# Tuning a minibinder against a bacterial Ig-like domain

The starting design is a 69-residue minibinder that lays its second strand along an exposed strand of the target, with helices on either side. The target is a bacterial Ig-like domain-containing protein from Pseudonocardiaceae, possibly just one domain of it. All structures and binding changes here are computed, not measured.

Target sequence: MIELVLDKRSITAGEQLAVRLVNRSDVPLMTGLPIREMRWNGQRWVRIERLGVWPAIGILLKPGQSTEAQTWPFGGLPEPGRYRLTKPATYEGHPERRDVDRELVATATFEVTDG

Starting binder: MVLVFRDEEEFRRAFRELSEEGKVIIYPGYSKDGEPVYVIANNVRELVEKLSEVADEEVVEQLRRYFRV

Computed backbone of the complex, before any changes:
Amino acid sequence: MIELVLDKRSITAGEQLAVRLVNRSDVPLMTGLPIREMRWNGQRWVRIERLGVWPAIGILLKPGQSTEAQTWPFGGLPEPGRYRLTKPATYEGHPERRDVDRELVATATFEVTDG
Amino acid sequence: MVLVFRDEEEFRRAFRELSEEGKVIIYPGYSKDGEPVYVIANNVRELVEKLSEVADEEVVEQLRRYFRV
Repeated sequence: MIELVLDKRSITAGEQLAVRLVNRSDVPLMTGLPIREMRWNGQRWVRIERLGVWPAIGILLKPGQSTEAQTWPFGGLPEPGRYRLTKPATYEGHPERRDVDRELVATATFEVTDG
Repeated sequence: MVLVFRDEEEFRRAFRELSEEGKVIIYPGYSKDGEPVYVIANNVRELVEKLSEVADEEVVEQLRRYFRV
């Protein structure tokens, strides 16, 4: 499995949050920069749309390895609320395994408060 | 350690060897001139430093923002 690890579960606007993906599976994985953001609107999670394109960076994670921290927020000052982050990874092919091209996702939630 | 390649096959061979030793970060992209370029690094800081020499400034700025480096 993979896990999305946050250094904090609650921040005020203006503070930063460190986000890491940890490979807790027994196979090598590849991930990149993309992280999907959602905010709770009282009834459902609503995706936060951002303009722009993530750079095409590949990060190889062997079993037990984690990415270096990406810093949230990715842009602007966030509104108070409940947030959810989702980050994908894919199996890194191995000749003996011939794993299917399967995407794994990890999710974590946190809050932004007024302070 | 940071390696730069212009040839995809040399890059893939180096990536395979280095991936057995530790964590590897790659940039299979394009130089400022639009030519293919492949960079392998051990960490984000080394990657960003090398990319500031060979890649589009927009890519470098985005990486610095996301990793705060």

Target residues are always labelled as such; the rest are the binder's. V24 and I26 pair with the backbone of target L60 and G58. Helix 1 rests F15 on target M30 and L60, helix 2 sets V44 against target E68, and helix 3 reaches the loops around target P55 and F74. Each candidate is built from and compared with the reference, the best design so far.

## 1. F15->I + V44->R + F67->Y

Problem: F15 lies on target M30 and L60, V44 meets target E68, and F67 nestles among target L33 and E68–Q70. How do these mutations fare?

Solution: The candidate is far less likely to bind, by the model, and has no reliable placement. A lost ring, a long charged side chain or an added hydroxyl could each disturb the fit.

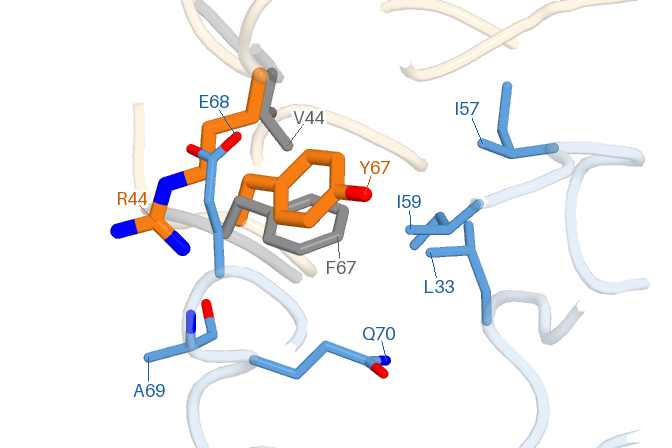
F67->Y and V44->R near target L33 and E68–Q70, overlaid on the reference pose, with old side chains gray, new ones orange and target residues blue. In every panel, a dashed line is a polar contact in that particular model; the discussion ignores those that don't recur across predictions.

## 2. S19->A + Q62->F + Y66->I

Problem: S19 grazes target L60 and K62. Q62 touches target P55 and hydrogen-bonds to the target V53 backbone. Y66 contacts target W54 and F74 and pairs with target T71. What follows?

Solution: The modelled interface improves greatly, and this becomes the reference. F62 covers target L33, W54 and P55, a nonpolar patch that plausibly suits a ring better than an amide. I66 contacts target Q70 and F74 and adds a backbone hydrogen bond to target T71. A19's backbone bonds to target K62, and R65 to the target F74 backbone. The credit cannot be divided.

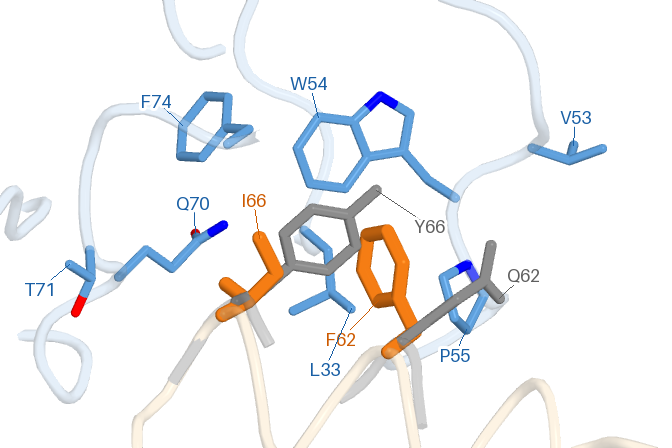
Y66->I and Q62->F beside target L33, W54, P55, T71 and F74.

## 3. F15->M + V24->H + I66->V

Problem: F15 covers target M30 and L60, V24 pairs with target L60, and I66 touches target Q70 and F74. What does the model predict?

Solution: The set is expected to reduce affinity sharply. H24 keeps the pairing, but M15 misses target M30, the shorter V66 misses target F74, and R65 loses its bond. Thinner nonpolar coverage may be responsible.

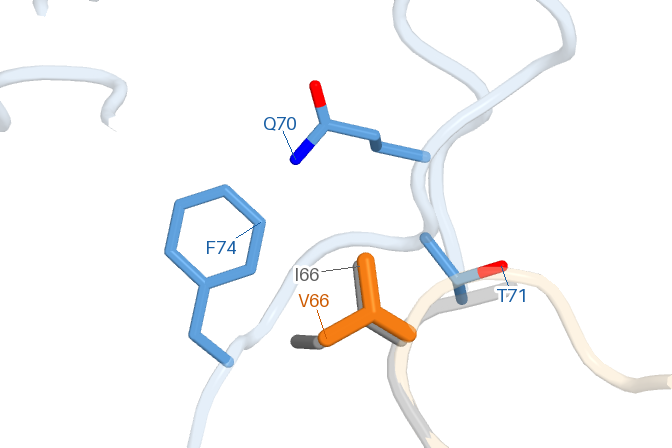
I66->V near target Q70, T71 and F74.

## 4. G22->E + I66->Q + F67->H

Problem: G22 skims target K62 and its neighbors, while I66 and F67 rest on target F74 and L33, respectively. What does added polarity do?

Solution: The candidate underperforms in silico. Q66 gains a hydrogen bond to target Q70, but H67 leaves target L33 and A69, E22 merely brushes the target, and E20 and R65 lose bonds. The new bond apparently cannot compensate.

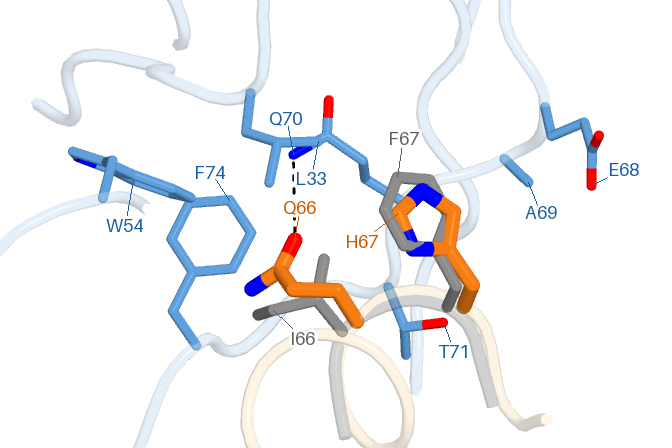
I66->Q and F67->H beside target L33, A69, Q70 and F74.

## 5. I26->T + Y27->F

Problem: I26 pairs with and rests on target G58, and Y27 lies against target I57. Do these mutations matter?

Solution: The pair is predicted to be harmless but no better, so the reference stays. T26 exchanges packing for a side-chain hydrogen bond to the target G58 backbone, perhaps an even trade. F27 still contacts target I57.

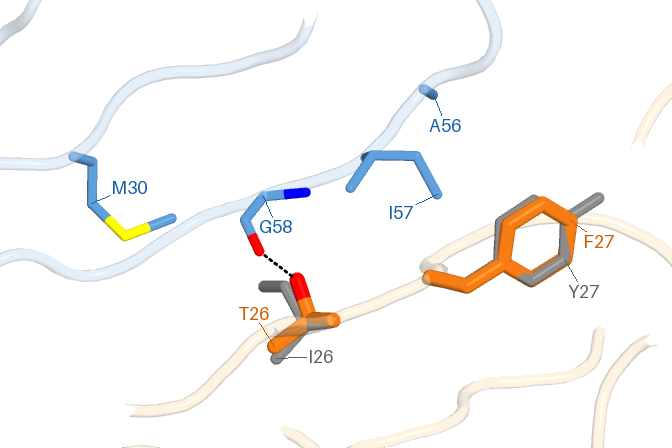
I26->T and Y27->F along target A56, I57 and G58.

## 6. I26->V + Y27->N + L63->I

Problem: I26 faces target G58, while Y27 and L63 share target I57. What is the effect?

Solution: The modelled interface deteriorates badly. All three contacts persist, and N27 even bonds to the target A56 backbone, so contacts alone do not explain it. A small amide may shelter target I57 less well than a ring.

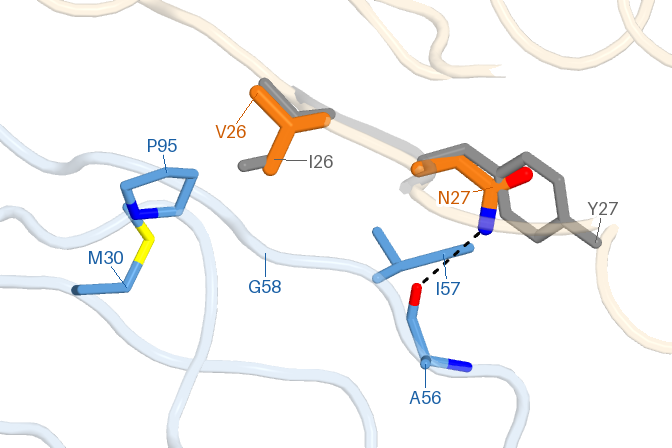
I26->V and Y27->N along target A56, I57 and G58.

## 7. F15->W + Y27->F + V44->A

Problem: F15 spans target M30 and L60, Y27 touches target I57, and V44 sits against target E68. How does this combination compare?

Solution: It is predicted to be harmful. F27 keeps its contact, but W15 loses target L60, and A44 retains only its backbone bond to target E68. Positions 15 and 44 are the likelier causes, since F27 belongs to a neutral pair in candidate 5.

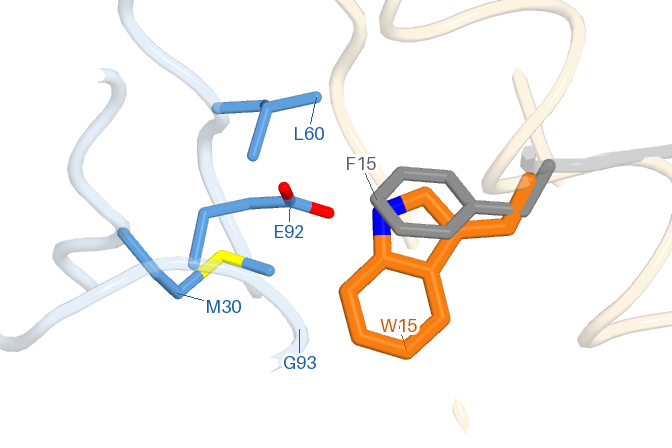
F15->W near target M30 and L60.

## 8. A19->T + V44->A + L63->R

Problem: A19 and V44 bond through their backbones to target K62 and E68, and L63 touches target I57. What happens?

Solution: Binding is much less likely, by the model, and the pose is uncertain. Arginine's charge beside nonpolar target I57 is one suspect, though the other mutations may contribute.

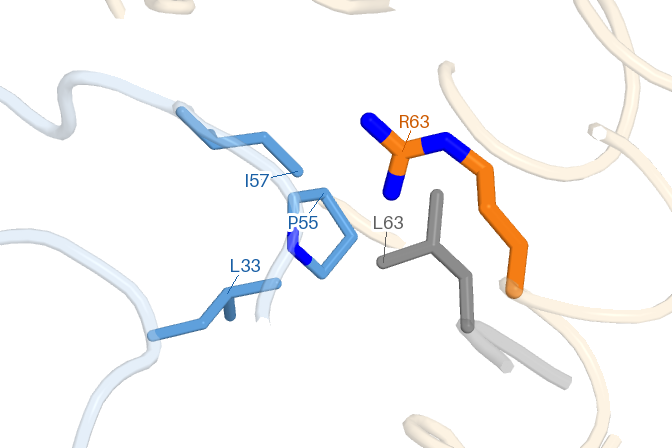
L63->R near target L33, P55 and I57.

## 9. E20->D + K23->L + F67->M

Problem: E20's backbone bonds to target K62, K23 bonds to the target S66 backbone, and F67 contacts target L33 and E68–Q70. What do these mutations bring?

Solution: They are expected to reduce affinity. D20 preserves its bond, but leucine cannot replace K23's. Both M67 and F62 miss target L33, suggesting that the phenylalanine at 67 helps organize this patch.

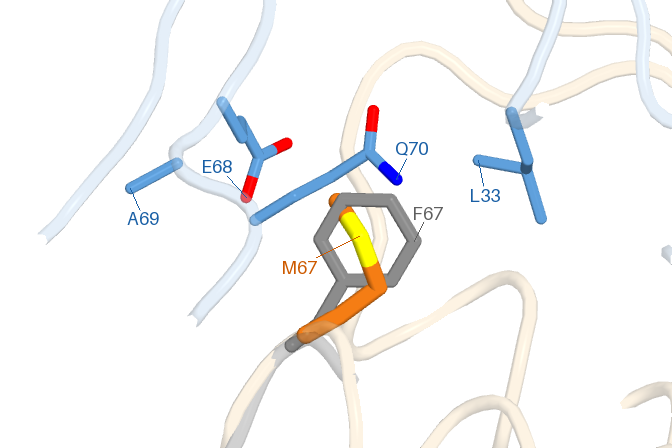
F67->M beside target L33 and E68–Q70.

## 10. I25->V + L63->Q

Problem: I25 rests on target I59, and L63 on target I57. How does the design respond?

Solution: It underperforms severely in silico, with no dependable pose. Shortening one side chain and making the other polar may leave these two target isoleucines poorly covered.

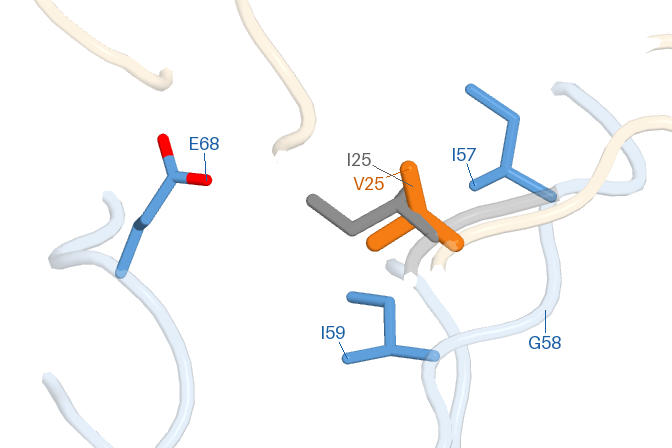
I25->V near target I57, G58 and I59.

## 11. A19->T + L63->I + F67->G

Problem: A19 bonds to target K62, L63 contacts target I57, and F67 lies between target L33 and Q70. What is the outcome?

Solution: The set is predicted to be very harmful, and the binder's placement is unresolved. Glycine removes the whole ring and tends to loosen helices, making it a plausible but unisolated cause.

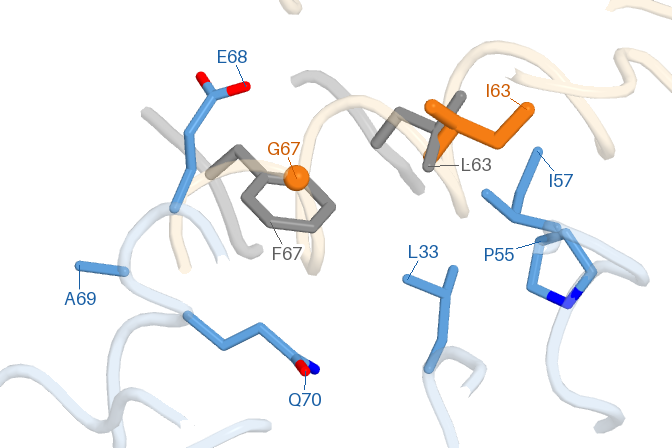
F67->G and L63->I overlaid on the reference pose near target L33, I57 and E68–Q70.

## 12. Y27->F + R68->N

Problem: Y27 contacts target I57, while R68 lies on target T71 and hydrogen-bonds to target Q16. Where does this pair land?

Solution: It outperforms the reference in silico and replaces it. F27 keeps target I57, N68 only grazes target T71, and K23, L47 and F62 each lose a contact. These contacts do not account for the gain.

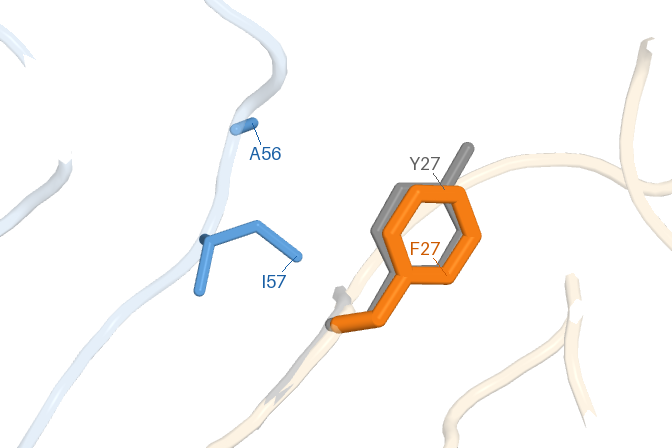
Y27->F beside target A56 and I57.

## 13. I26->A + L63->F + I66->T

Problem: I26 faces target G58, L63 meets target I57, and I66 pairs with target T71 and touches target F74. What results?

Solution: A steep drop in affinity is expected, with no trustworthy pose. F63 might crowd its neighbors, while A26 and T66 offer less nonpolar surface.

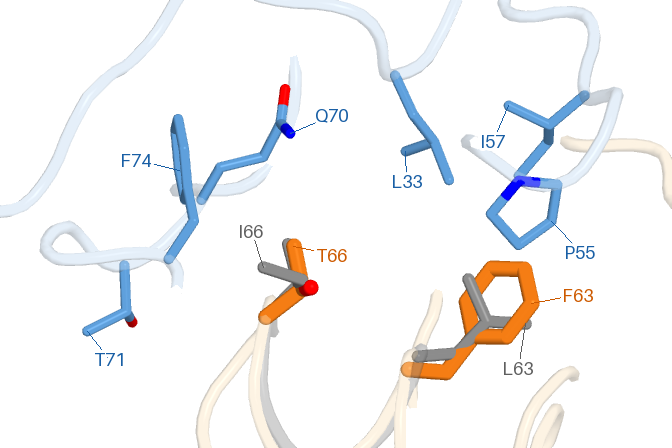
I66->T and L63->F near target P55, I57, T71 and F74.

## 14. F15->I + F27->R

Problem: F15 covers target M30 and L60, and F27 covers target I57. What comes of replacing both rings?

Solution: The modelled interface deteriorates markedly. I15 retains only target L60, and R27 makes just glancing contact. N68 gains a bond to target T71, but the lost nonpolar packing probably outweighs it.

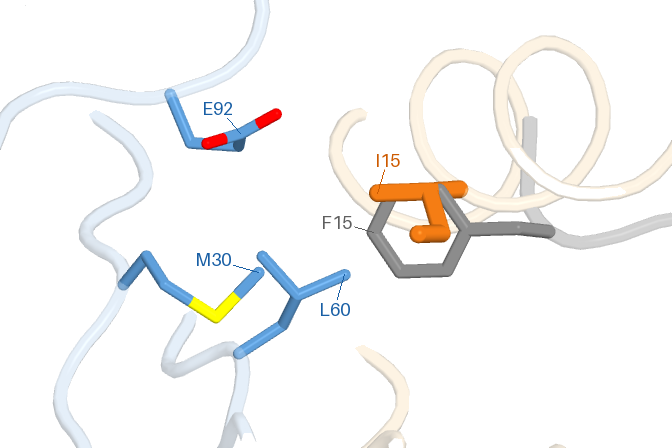
F15->I near target M30 and L60.

## 15. V44->R + F67->K

Problem: V44 and F67 both touch target E68, and F67 also reaches target L33. What do two positive charges do here?

Solution: The candidate is far less likely to bind, by the model, which finds no convincing pose. Although opposite charges attract, this site seems to need nonpolar packing more than salt bridges.

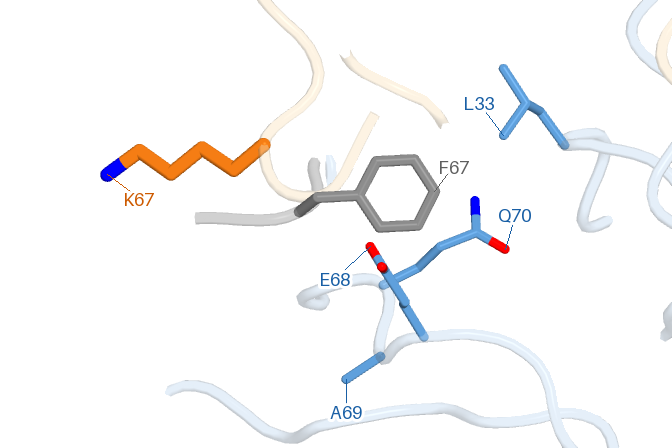
F67->K near target L33 and E68–Q70.

## 16. R45->W + N68->M

Problem: R45 brushes target E68, and N68 brushes target T71. How do hydrophobic replacements fare?

Solution: They are predicted to be harmful. M68 packs against target T71, but W45 finds no lasting partner. Exposed nonpolar bulk may be a cost, though the contacts give no clear explanation.

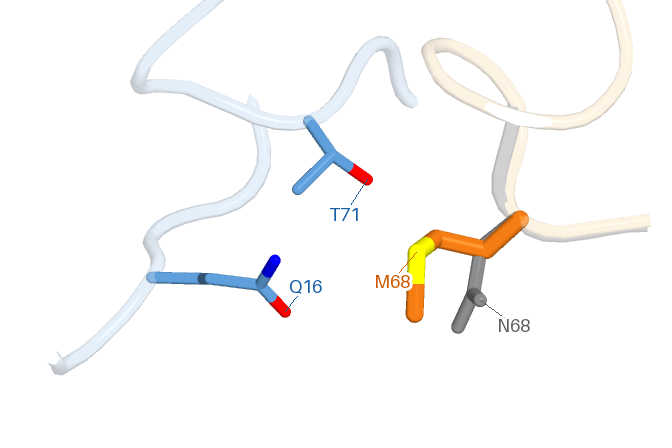
N68->M near target Q16 and T71.

## 17. E20->S + E21->N + L63->V

Problem: E20's backbone bonds to target K62, E21 skims the same lysine, and L63 contacts target I57. What changes?

Solution: Predicted affinity is about the same, and the reference stays. S20 keeps the bond, which needs no particular side chain, and N21 remains peripheral. V63 largely withdraws from target I57, but L47 regains that contact, perhaps compensating.

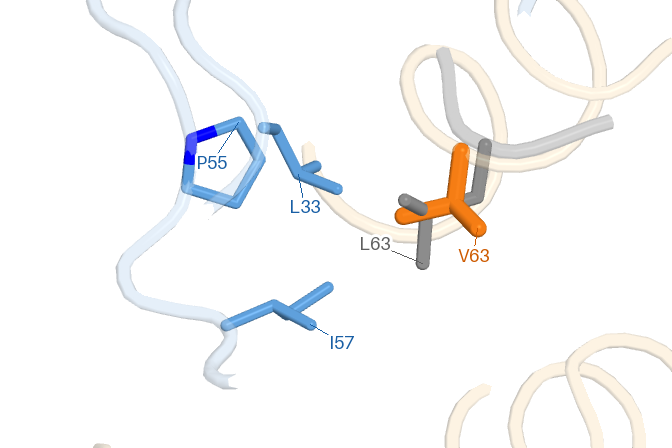
L63->V near target L33, P55 and I57.

## 18. I26->T + P28->E + E49->D

Problem: I26 pairs with target G58, P28 grazes target A56, and E49 has no regular target partner. What is the effect?

Solution: The set is expected to enhance affinity and becomes the reference. T26 adds a side-chain bond to the target G58 backbone, E28 pairs with target A56, and D49 stays out of contact. Proline lacks a backbone NH, so replacing it plausibly extends the strand pairing, although that mutation is not isolated.

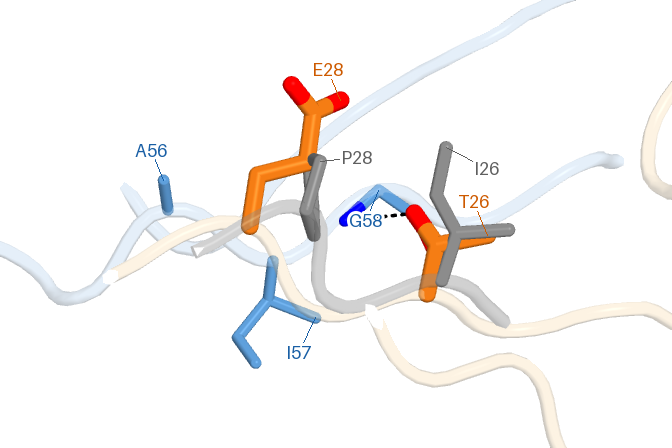
I26->T and P28->E along target A56, I57 and G58.

## 19. F27->Y + I66->Y

Problem: F27 contacts target I57, and I66 pairs with target T71 and touches target F74. What do two tyrosines do?

Solution: The candidate underperforms heavily in silico. Y27 keeps its contact and Y66 adds target W54, but L63 loses target P55 and F67 loses target A69. The bulkier residue at 66 may displace its helix neighbors.

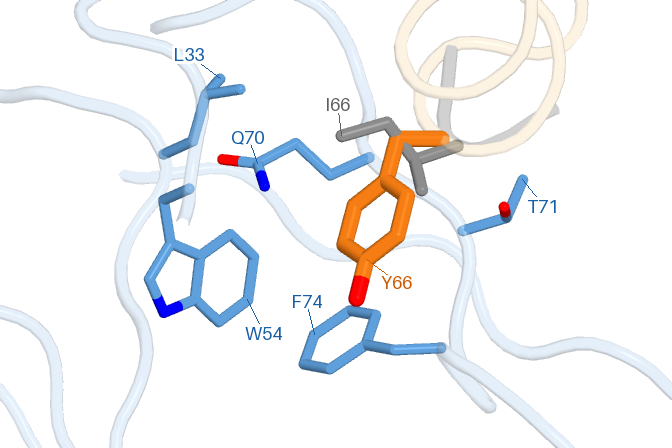
I66->Y among target W54, Q70, T71 and F74.

## What this target wants

The best design is candidate 18, predicted to bind far better than the start, with a confidently modelled interface. It carries S19->A + I26->T + Y27->F + P28->E + E49->D + Q62->F + Y66->I + R68->N.

Final binder: MVLVFRDEEEFRRAFRELAEEGKVITFEGYSKDGEPVYVIANNVRELVDKLSEVADEEVVEFLRRIFNV

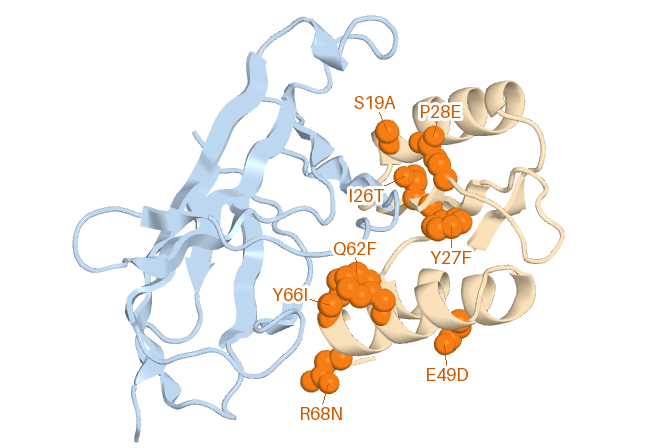
The final complex, with the target pale blue, the binder pale orange and side chains that differ from the start as orange spheres.

Because mutations come in groups, preferences at single positions remain inferences. The predictions favor a strand that pairs through V24, T26 and E28 with target L60, G58 and A56, with no proline at 28. Around it they favor nonpolar cover: I25 on target I57 and I59, and phenylalanines at 15 (target M30), 27 (target I57), 62 (target W54 and P55) and 67 (target L33 and E68–Q70).

Aliphatic side chains suit the other main contacts: V44 against target E68, I66 by target T71 and F74, and leucine at 63, where valine is also tolerated. At the rim, A19 and K23 bond to target K62 and S66, while positions 20 and 21 accept small polar replacements.

The predictions argue against replacing F15 or F67, putting charge at 27, 44 or 63, using threonine at 19 or tyrosine at 66, and trading nonpolar packing for a lone hydrogen bond away from the paired strand.